# Nanobody changes at the interface with a Fusarium protein

The target is a Fusarium protein listed as "Chromosome 4, complete genome".

Target sequence: MPPRVPTEEDFSPLKSTLPHTLHFPDPPESTTTFLILFHGLGDHDVPYAGFAKNLNLPGVLGISVRGTSVLPAALMGTDVPGYHFGDDLTVDPNTGDIADDSGFEKARKLVMEKLITEVLIEKCGWEMRDIMFFGFGQGGSLALGLAAALDTTSRVTDVTEGENTTAAGNKTFKGLISLGGPLPQSMVSTVTNRRKSRTSVLVCQLDEDAVDAVKQEFDDVKVVQWKRRQLSMPIDRDEVLPLMQFFADKLRNEF

Starting nanobody, numbered sequentially along the chain: AVQLQASGGGFVQPGGSLRLSCAASGFTFSIFRMGWFRQAPGKEREFVSAIFWNAGITYYADSVKGRFTISRDNSKNTVYLQMNSLRAEDTATYYCAALLRFSTRFRENGYWGQGTQVTVSS

Predicted complex (target, then binder):
């Protein structure tokens, strides 16, 4: 069945369970690819839909997801709550840093089952290879974890195909960018002979140990380091350009 | 500009107590996470304690848990470290640090003050 372009109504079942903000390409009928965006700790979905709008990638429907856990406004000292994607909010006792991996099981379930499987694939007829991610901080960690987990699930279900792993090895997302988010070990299989994911990955602003961990789980990894050490969303053309070029390359390489 | 001024260090006997203060200026204090770190000669700087946002959530390194207490007074833009049951291994220069609530990592995104010396010796 050929895929059809989703409408806002296709996403309406998610309004209470996985709140989100959409950015449709112009015209909406040009949609060929989905960009799912995950914000960082204490943020929310609206600014990342704005980031998708400013990228203005042709044929890309942006889906900015709100974090699945709440940080109450009183705790943050603000007028409005913030959100995050972790199952918990934990602190590394050796560094005092907020952990990038406090578990992502709630977010994984909602994103994979409700958004990707039920809406994009089953309802609208798309495939995993039509989906890209962008994530900042823990949102980047979530994106990496979703891609790393995908091949493990497919391997288990393919034993009856005459021991042919081609179908399992072909399940990939189109690509992802993690800006400052390391691979979450809680989402990595413990199987010692696991195959690396073939999802194309760009990691930005990760240290060498974090990059090495990503390369252990992914075949195709591009590494970007900005001159500026502070971790934030990009602030100038030099920082944004390699990210846009990665997405543009993925859009151009369709057969 | 962000400025952090740590004070309250000194000499103390083992088992004694000290209270460190870190006065902050140049930012909206209530939206920053505040932390204490220490560095002994020839060693790397290590985490001691942190207090998040509106003074409700605190964290401690295992080596100081139960002996040290972090607190903050937003009206004075000051974070405190009450150090009790001091030991020789607590001897170090103590630094305070501030981190915006959306940033997660002190080393990469923290603002650091000048240190104050704590010496625990008989």
């Amino acid at each position: 069945m050929p895929p059809r372009v989703p409408t806002e109504e296709d996403f309406s079942p998610l309004k209470s369970t996985l709140p989100h903000t959409l950015h449709f390409p112009d015209p909406p009928e040009s949609t060929t690819t989905f960009l799912i965006l995950f914000h960082g700790l204490g943020d929310h979905d609206v600014p990342y839909a704005g980031f998708a709008k400013n990228l203005n990638l042709p044929g890309v429907l942006g889906i900015s997801v709100r974090g699945t856990s709440v940080l109450p406004a009183a705790l943050m000292g603000t007028d409005v709550p913030g959100y995050h994607f972790g199952d918990d909010l934990t602190v590394d006792p050796n560094t005092g840093d907020i952990a990038d991996d406090s578990g992502f099981e709630k977010a994984r379930k909602l994103v994979m089952e409700k958004l990707i499987t039920e809406v994009l694939i089953e309802k609208c007829g798309w495939e995993m290879r039509d989906i890209m991610f962008f994530g900042f901080g823990q949102g980047g960690s979530l994106a990496l974890g979703l891609a790393a987990a995908l091949d493990t699930t497919s391997r288990v279900t393919d034993v009856t195909e005459g021991e042919n792993t081609t179908a399992a090895g072909n399940k990939t997302f189109k690509g992802l960018i993690s800006l400052g988010g390391p691979l979450p070990q809680s989402m990595v299989s413990t199987v010692t002979n696991r195959r690396k994911s073939r999802t194309s990955v760009l990691v930005c602003q990760l240290d060498e140990d974090a990059v090495d961990a990503v390369k252990q789980e992914f075949d195709d990894v591009k590494v970007v380091q900005w001159k500026r050490r502070q971790l934030s969303m990009p602030i100038d053309r030099d920082e944004v350009l390699p990210l846009m070029q990665f997405f543009a390359d993925k859009l151009r390489n369709e057969f | 500009a962000v400025q952090l001024q740590a004070s309250g260090g000194g000499f103390v006997q083992p088992g004694g107590s000290l209270r460190l203060s870190c006065a902050a200026s140049g930012f909206t204090f209530s939206i920053f996470r505040m932390g204490w770190f220490r560095q002994a000669p020839g060693k790397e700087r290590e985490f001691v304690s942190a207090i998040f946002w509106n003074a409700g959530i605190t964290y401690y390194a295992d080596s100081v848990k139960g002996r040290f207490t972090i607190s903050r007074d937003n009206s004075k833009n000051t974070v405190y470290l009450q150090m009790n049951s001091l030991r020789a291994e607590d001897t170090a220069t103590y630094y305070c640090a501030a981190l915006l609530r959306f940033s997660t990592r002190f080393r990469e995104n923290g603002y650091w003050g000048q240190g104050t010396q704590v010496t625990v010796s008989s």

All structures and effects on binding here are computed predictions rather than measurements.

## CDR3 and CDR2 along the target's loops and helix

Q: Binder Phe106, in CDR3, rests against target Gly96 and hydrogen-bonds through its backbone to Asp97. If I change phenylalanine 106 to glutamine, does predicted binding go down?

A: Yes, it is predicted to drop sharply. The variant cannot be placed reliably on the target, so its contacts are unknown. A flat ring can lie close against a glycine, and flexible, polar glutamine probably cannot replace that fit. Phe106 stays.

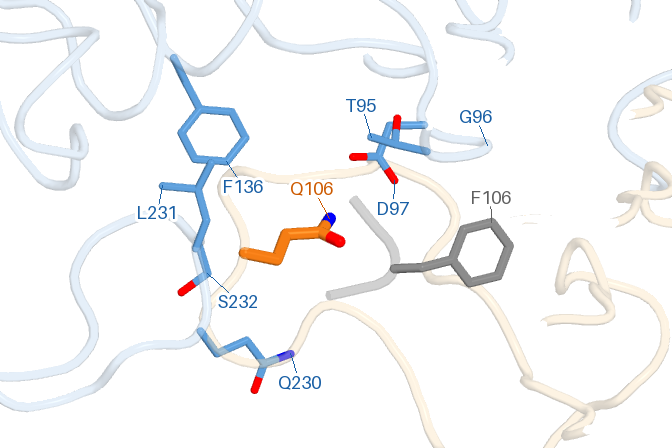
Phenylalanine 106 (gray) to glutamine (orange), overlaid on the earlier pose, with target residues including Gly96 and Asp97 in blue. Only one of the repeated predictions is pictured each time, with dashes for its possible hydrogen bonds; only those that persist from model to model count as bonds in the text.

Q: Binder Asn54, in CDR2, hydrogen-bonds to the backbone of Ala74 in a target helix. Consider asparagine 54 to tyrosine. Does it raise, lower or preserve predicted binding?

A: It preserves predicted binding. Tyrosine lies against target Ala74 and Leu75, while binder Trp53 loses contact with target Met76. The new packing may roughly offset what is lost. The change is not kept.

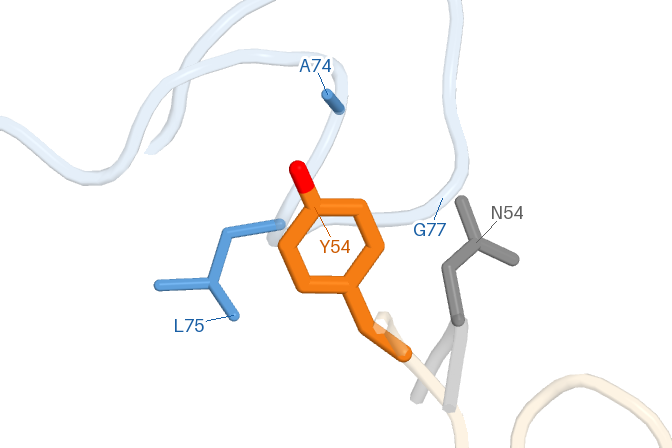
Asparagine 54 to tyrosine, with target Ala74, Leu75 and Gly77.

Q: Binder Tyr59, in CDR2, touches target Val91. Is binding predicted to be weaker or stronger after changing tyrosine 59 to leucine?

A: Neither, by the prediction. Leucine still meets target Val91 and also reaches Gly96, which suggests that a hydrophobic side chain suffices here without a ring or hydroxyl. Tyr59 is retained.

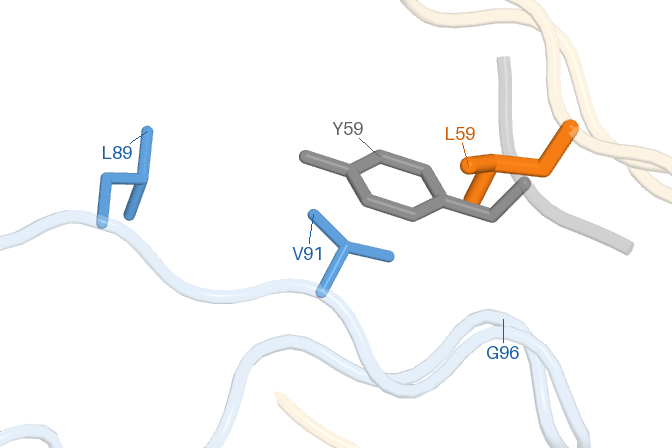
Tyrosine 59 to leucine, with target Leu89, Val91 and Gly96.

Q: This trial returns to binder Phe106 and its contacts with target Gly96 and Asp97. True or false: compared with the best design so far, phenylalanine 106 to glutamate alters predicted binding very little.

A: False; predicted binding deteriorates greatly, and again no dependable pose emerges. A negative charge beside target Asp97 may be unwelcome, but neutral glutamine also fares badly, so losing the ring is the likelier shared cause. The change is dropped.

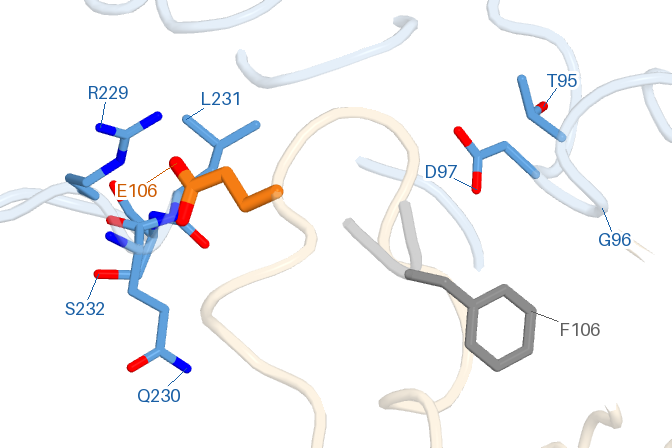
Phenylalanine 106 to glutamate, overlaid on the earlier pose, with target Gly96, Asp97, Arg229 and Leu231.

Q: Binder Phe52, in CDR2, sits against target Ile98. If I change phenylalanine 52 to histidine, does predicted binding go down?

A: No, it is predicted to hold steady. Histidine only grazes target Leu75, Leu89 and Val91, but binder Trp53 gains contacts with target Leu41 and Ile98. This neighbor may compensate for the smaller, more polar ring. Phe52 stays.

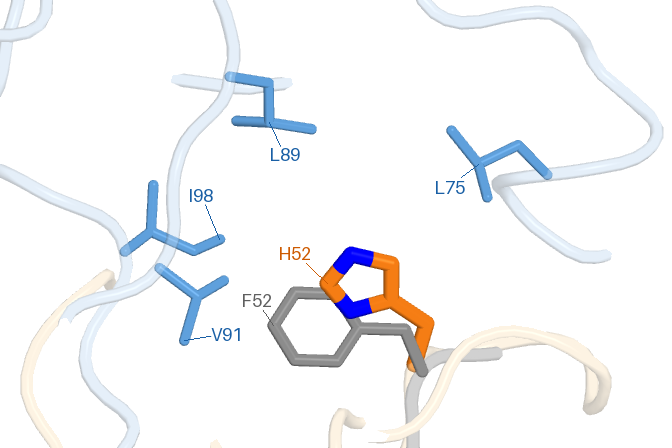
Phenylalanine 52 to histidine, with target Leu75, Leu89, Val91 and Ile98.

## Around target Leu231 and Gly77

Q: Binder Asn109, in CDR3, lightly brushes target Gln230 and Leu231. Consider asparagine 109 to valine. Does it raise, lower or preserve predicted binding?

A: It lowers predicted binding. Valine makes only glancing contact with target Arg229, and such faint contacts do not explain the decline. The starting design remains the best design so far.

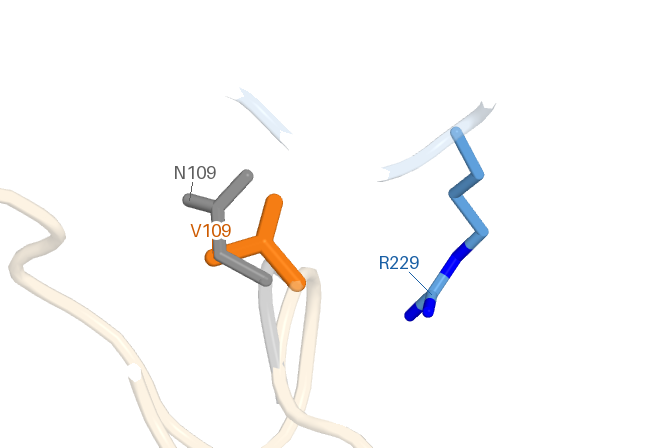
Asparagine 109 to valine, with the old binder overlaid on the new pose beside target Arg229.

Q: Binder Ser103, in CDR3, has no consistent contact with the target. Weaker or stronger in the prediction: the binder with serine 103 changed to threonine?

A: Stronger, as computed. Threonine nestles against target Phe136 and Leu231, and its extra methyl group plausibly suits these hydrophobic side chains. Binder Phe102 also gains a backbone-to-backbone hydrogen bond with target Leu41, while binder Asn54 and Ala55 meet target Gly77 and Leu75, respectively. Thr103 is carried forward.

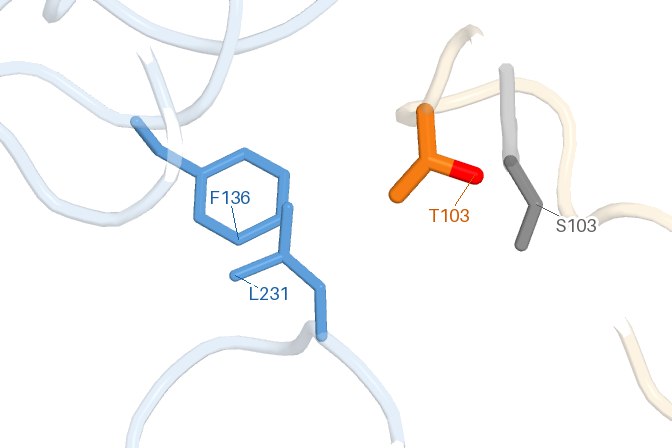
Serine 103 to threonine, with target Phe136 and Leu231.

Q: Binder Asn54 now lies against target Gly77. True or false: compared with the best design so far, asparagine 54 to glycine alters predicted binding very little.

A: True; predicted binding is about the same. Glycine forms a backbone-to-backbone hydrogen bond with target Leu75, which binder Phe52 now touches too. Since both tyrosine and glycine are tolerated, side-chain size seems to matter little here. Asn54 is retained.

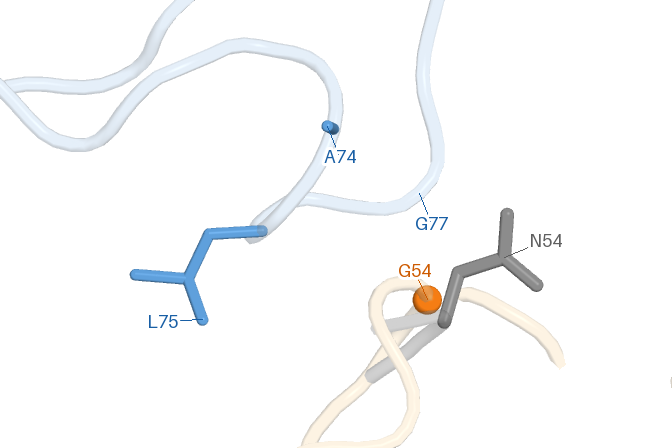
Asparagine 54 to glycine, with target Ala74, Leu75 and Gly77.

Q: Binder Leu100, in CDR3, makes no lasting contact with the target. If I change leucine 100 to proline, does predicted binding go down?

A: No, it is predicted to go up. Proline makes no lasting contact either, so contacts do not explain the gain. Its ring restricts the backbone and might hold CDR3 in a shape that suits the target. Pro100 joins Thr103 in the best design so far.

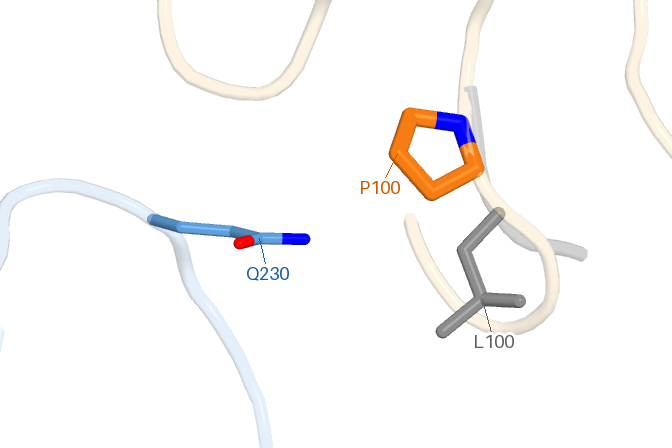
Leucine 100 to proline, with target Gln230.

## The target loop residues from Leu89 to Asp100

Q: Binder Phe52 now contacts target Leu89, Val91 and Ile98. Consider phenylalanine 52 to valine. Does it raise, lower or preserve predicted binding?

A: It lowers predicted binding. Valine has no persistent contact with the target and, although hydrophobic, is probably too short to reach this patch. The earlier tolerance of histidine suggests that reach or ring shape matters more than hydrophobicity alone. Phe52 stays.

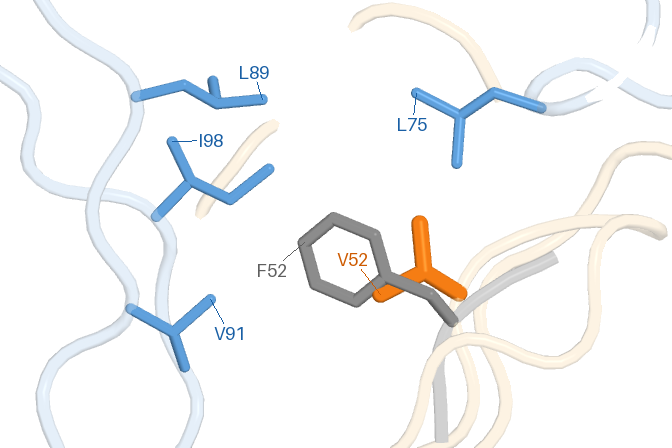
Phenylalanine 52 to valine, with target Leu75, Leu89, Val91 and Ile98.

Q: Binder Arg105, in CDR3, lies along target Asp97 and forms a salt bridge with target Asp100. Is binding predicted to be weaker or stronger after changing arginine 105 to isoleucine?

A: Weaker, by the prediction. Isoleucine touches both aspartates but cannot pair with their charges. A close approach between negatively charged binder Glu108 and target Asp97 also disappears, yet any relief apparently fails to make up for the lost salt bridge. The change is dropped.

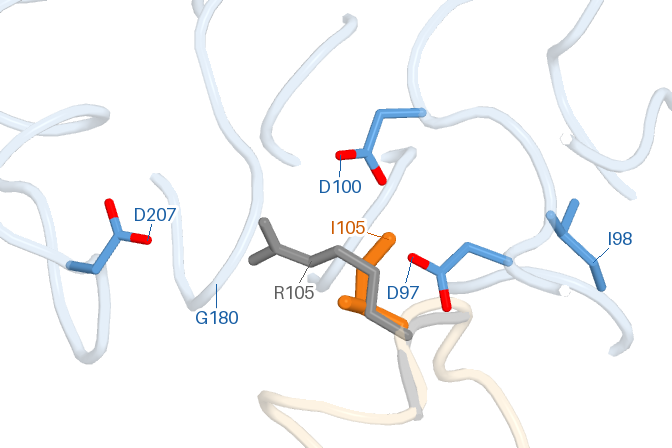
Arginine 105 to isoleucine, with target Asp97, Asp100, Gly180 and Asp207.

Q: Binder Arg105 therefore still meets target Asp97 and Asp100. True or false: compared with the best design so far, arginine 105 to threonine alters predicted binding very little.

A: False; predicted binding deteriorates. Threonine keeps only the Asp97 contact. Binder Asn54 loses touch with target Gly77, and binder Glu108 again no longer sits close to target Asp97. Both a polar and a nonpolar replacement fall short, suggesting that this acidic patch favors a long, positive side chain. Arg105 stays.

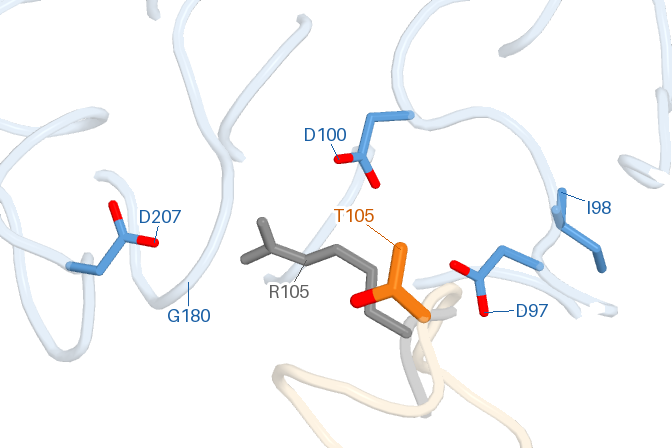
Arginine 105 to threonine, with target Asp97, Asp100, Gly180 and Asp207.

## Beside target Gln230 and Gly96

Q: Binder Tyr111, in CDR3, leans on target Gln230. If I change tyrosine 111 to phenylalanine, does predicted binding go down?

A: No, it is predicted to hold steady. The ring still meets Gln230, so the hydroxyl appears dispensable. Elsewhere, binder Ile31 picks up a contact with target Thr78. The change is not kept.

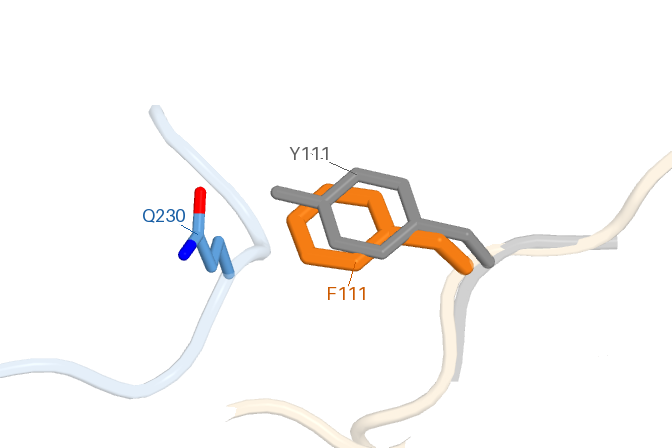
Tyrosine 111 to phenylalanine, with target Gln230.

Q: Binder Arg33, in CDR1, hydrogen-bonds to the backbone of target Gly96 and rests against Ile98. Consider arginine 33 to tyrosine. Does it raise, lower or preserve predicted binding?

A: It raises predicted binding. Tyrosine keeps those interactions, and more of CDR1 engages. Binder Ser30 touches target Gly77 and hydrogen-bonds to its backbone, and binder Phe32 meets target Met76, although binder Asn54 loses its Gly77 contact. The stiffer, uncharged ring may suit Ile98 better and help seat the loop. Tyr33 is kept.

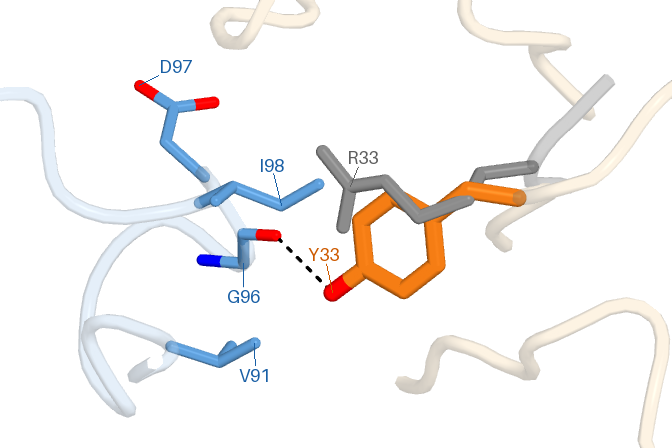
Arginine 33 to tyrosine, with target Val91, Gly96, Asp97 and Ile98.

## The whole interface

The best design overall combines serine 103 to threonine, leucine 100 to proline and arginine 33 to tyrosine. It is predicted to bind far better than the starting design, with a confidently modelled interface.

Final sequence: AVQLQASGGGFVQPGGSLRLSCAASGFTFSIFYMGWFRQAPGKEREFVSAIFWNAGITYYADSVKGRFTISRDNSKNTVYLQMNSLRAEDTATYYCAALPRFTTRFRENGYWGQGTQVTVSS

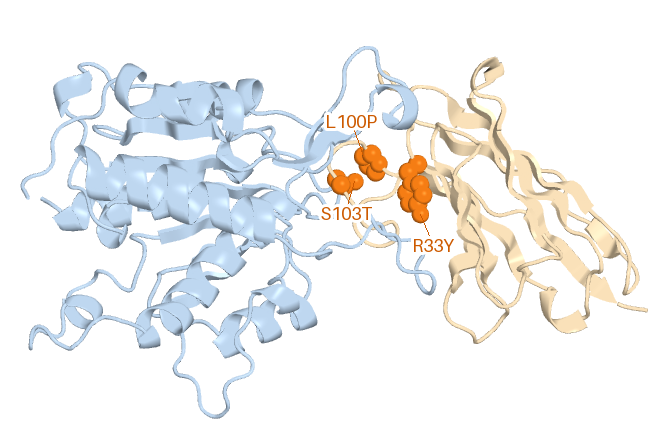
The final complex, with the target pale blue, the binder pale orange and the side chains that differ from the start as orange spheres.

## What this target wants from a binder

The predictions favor an interface built around binder positions 102 to 106. Phe102 and Thr104 pair their backbones with target Leu41 and Ile98, respectively, though neither is varied here. Position 103 does better with threonine than serine beside target Phe136. Position 105 favors a long, positive side chain that reaches target Asp100, and position 106 an aromatic ring against target Gly96. Proline at binder position 100 helps, perhaps by shaping the loop.

Outside CDR3, the predictions favor tyrosine at 33 and a ring at 52 facing target Leu75, Val91 and Ile98. Binder Trp53 and framework Phe47 add packing but are untested. There is more freedom at 54, which accepts tyrosine or glycine, at 59, which accepts leucine, and at 111, which accepts phenylalanine.

The predictions argue against valine at 52 or 109, against shorter, uncharged replacements for Arg105, and most strongly against glutamine or glutamate in place of Phe106.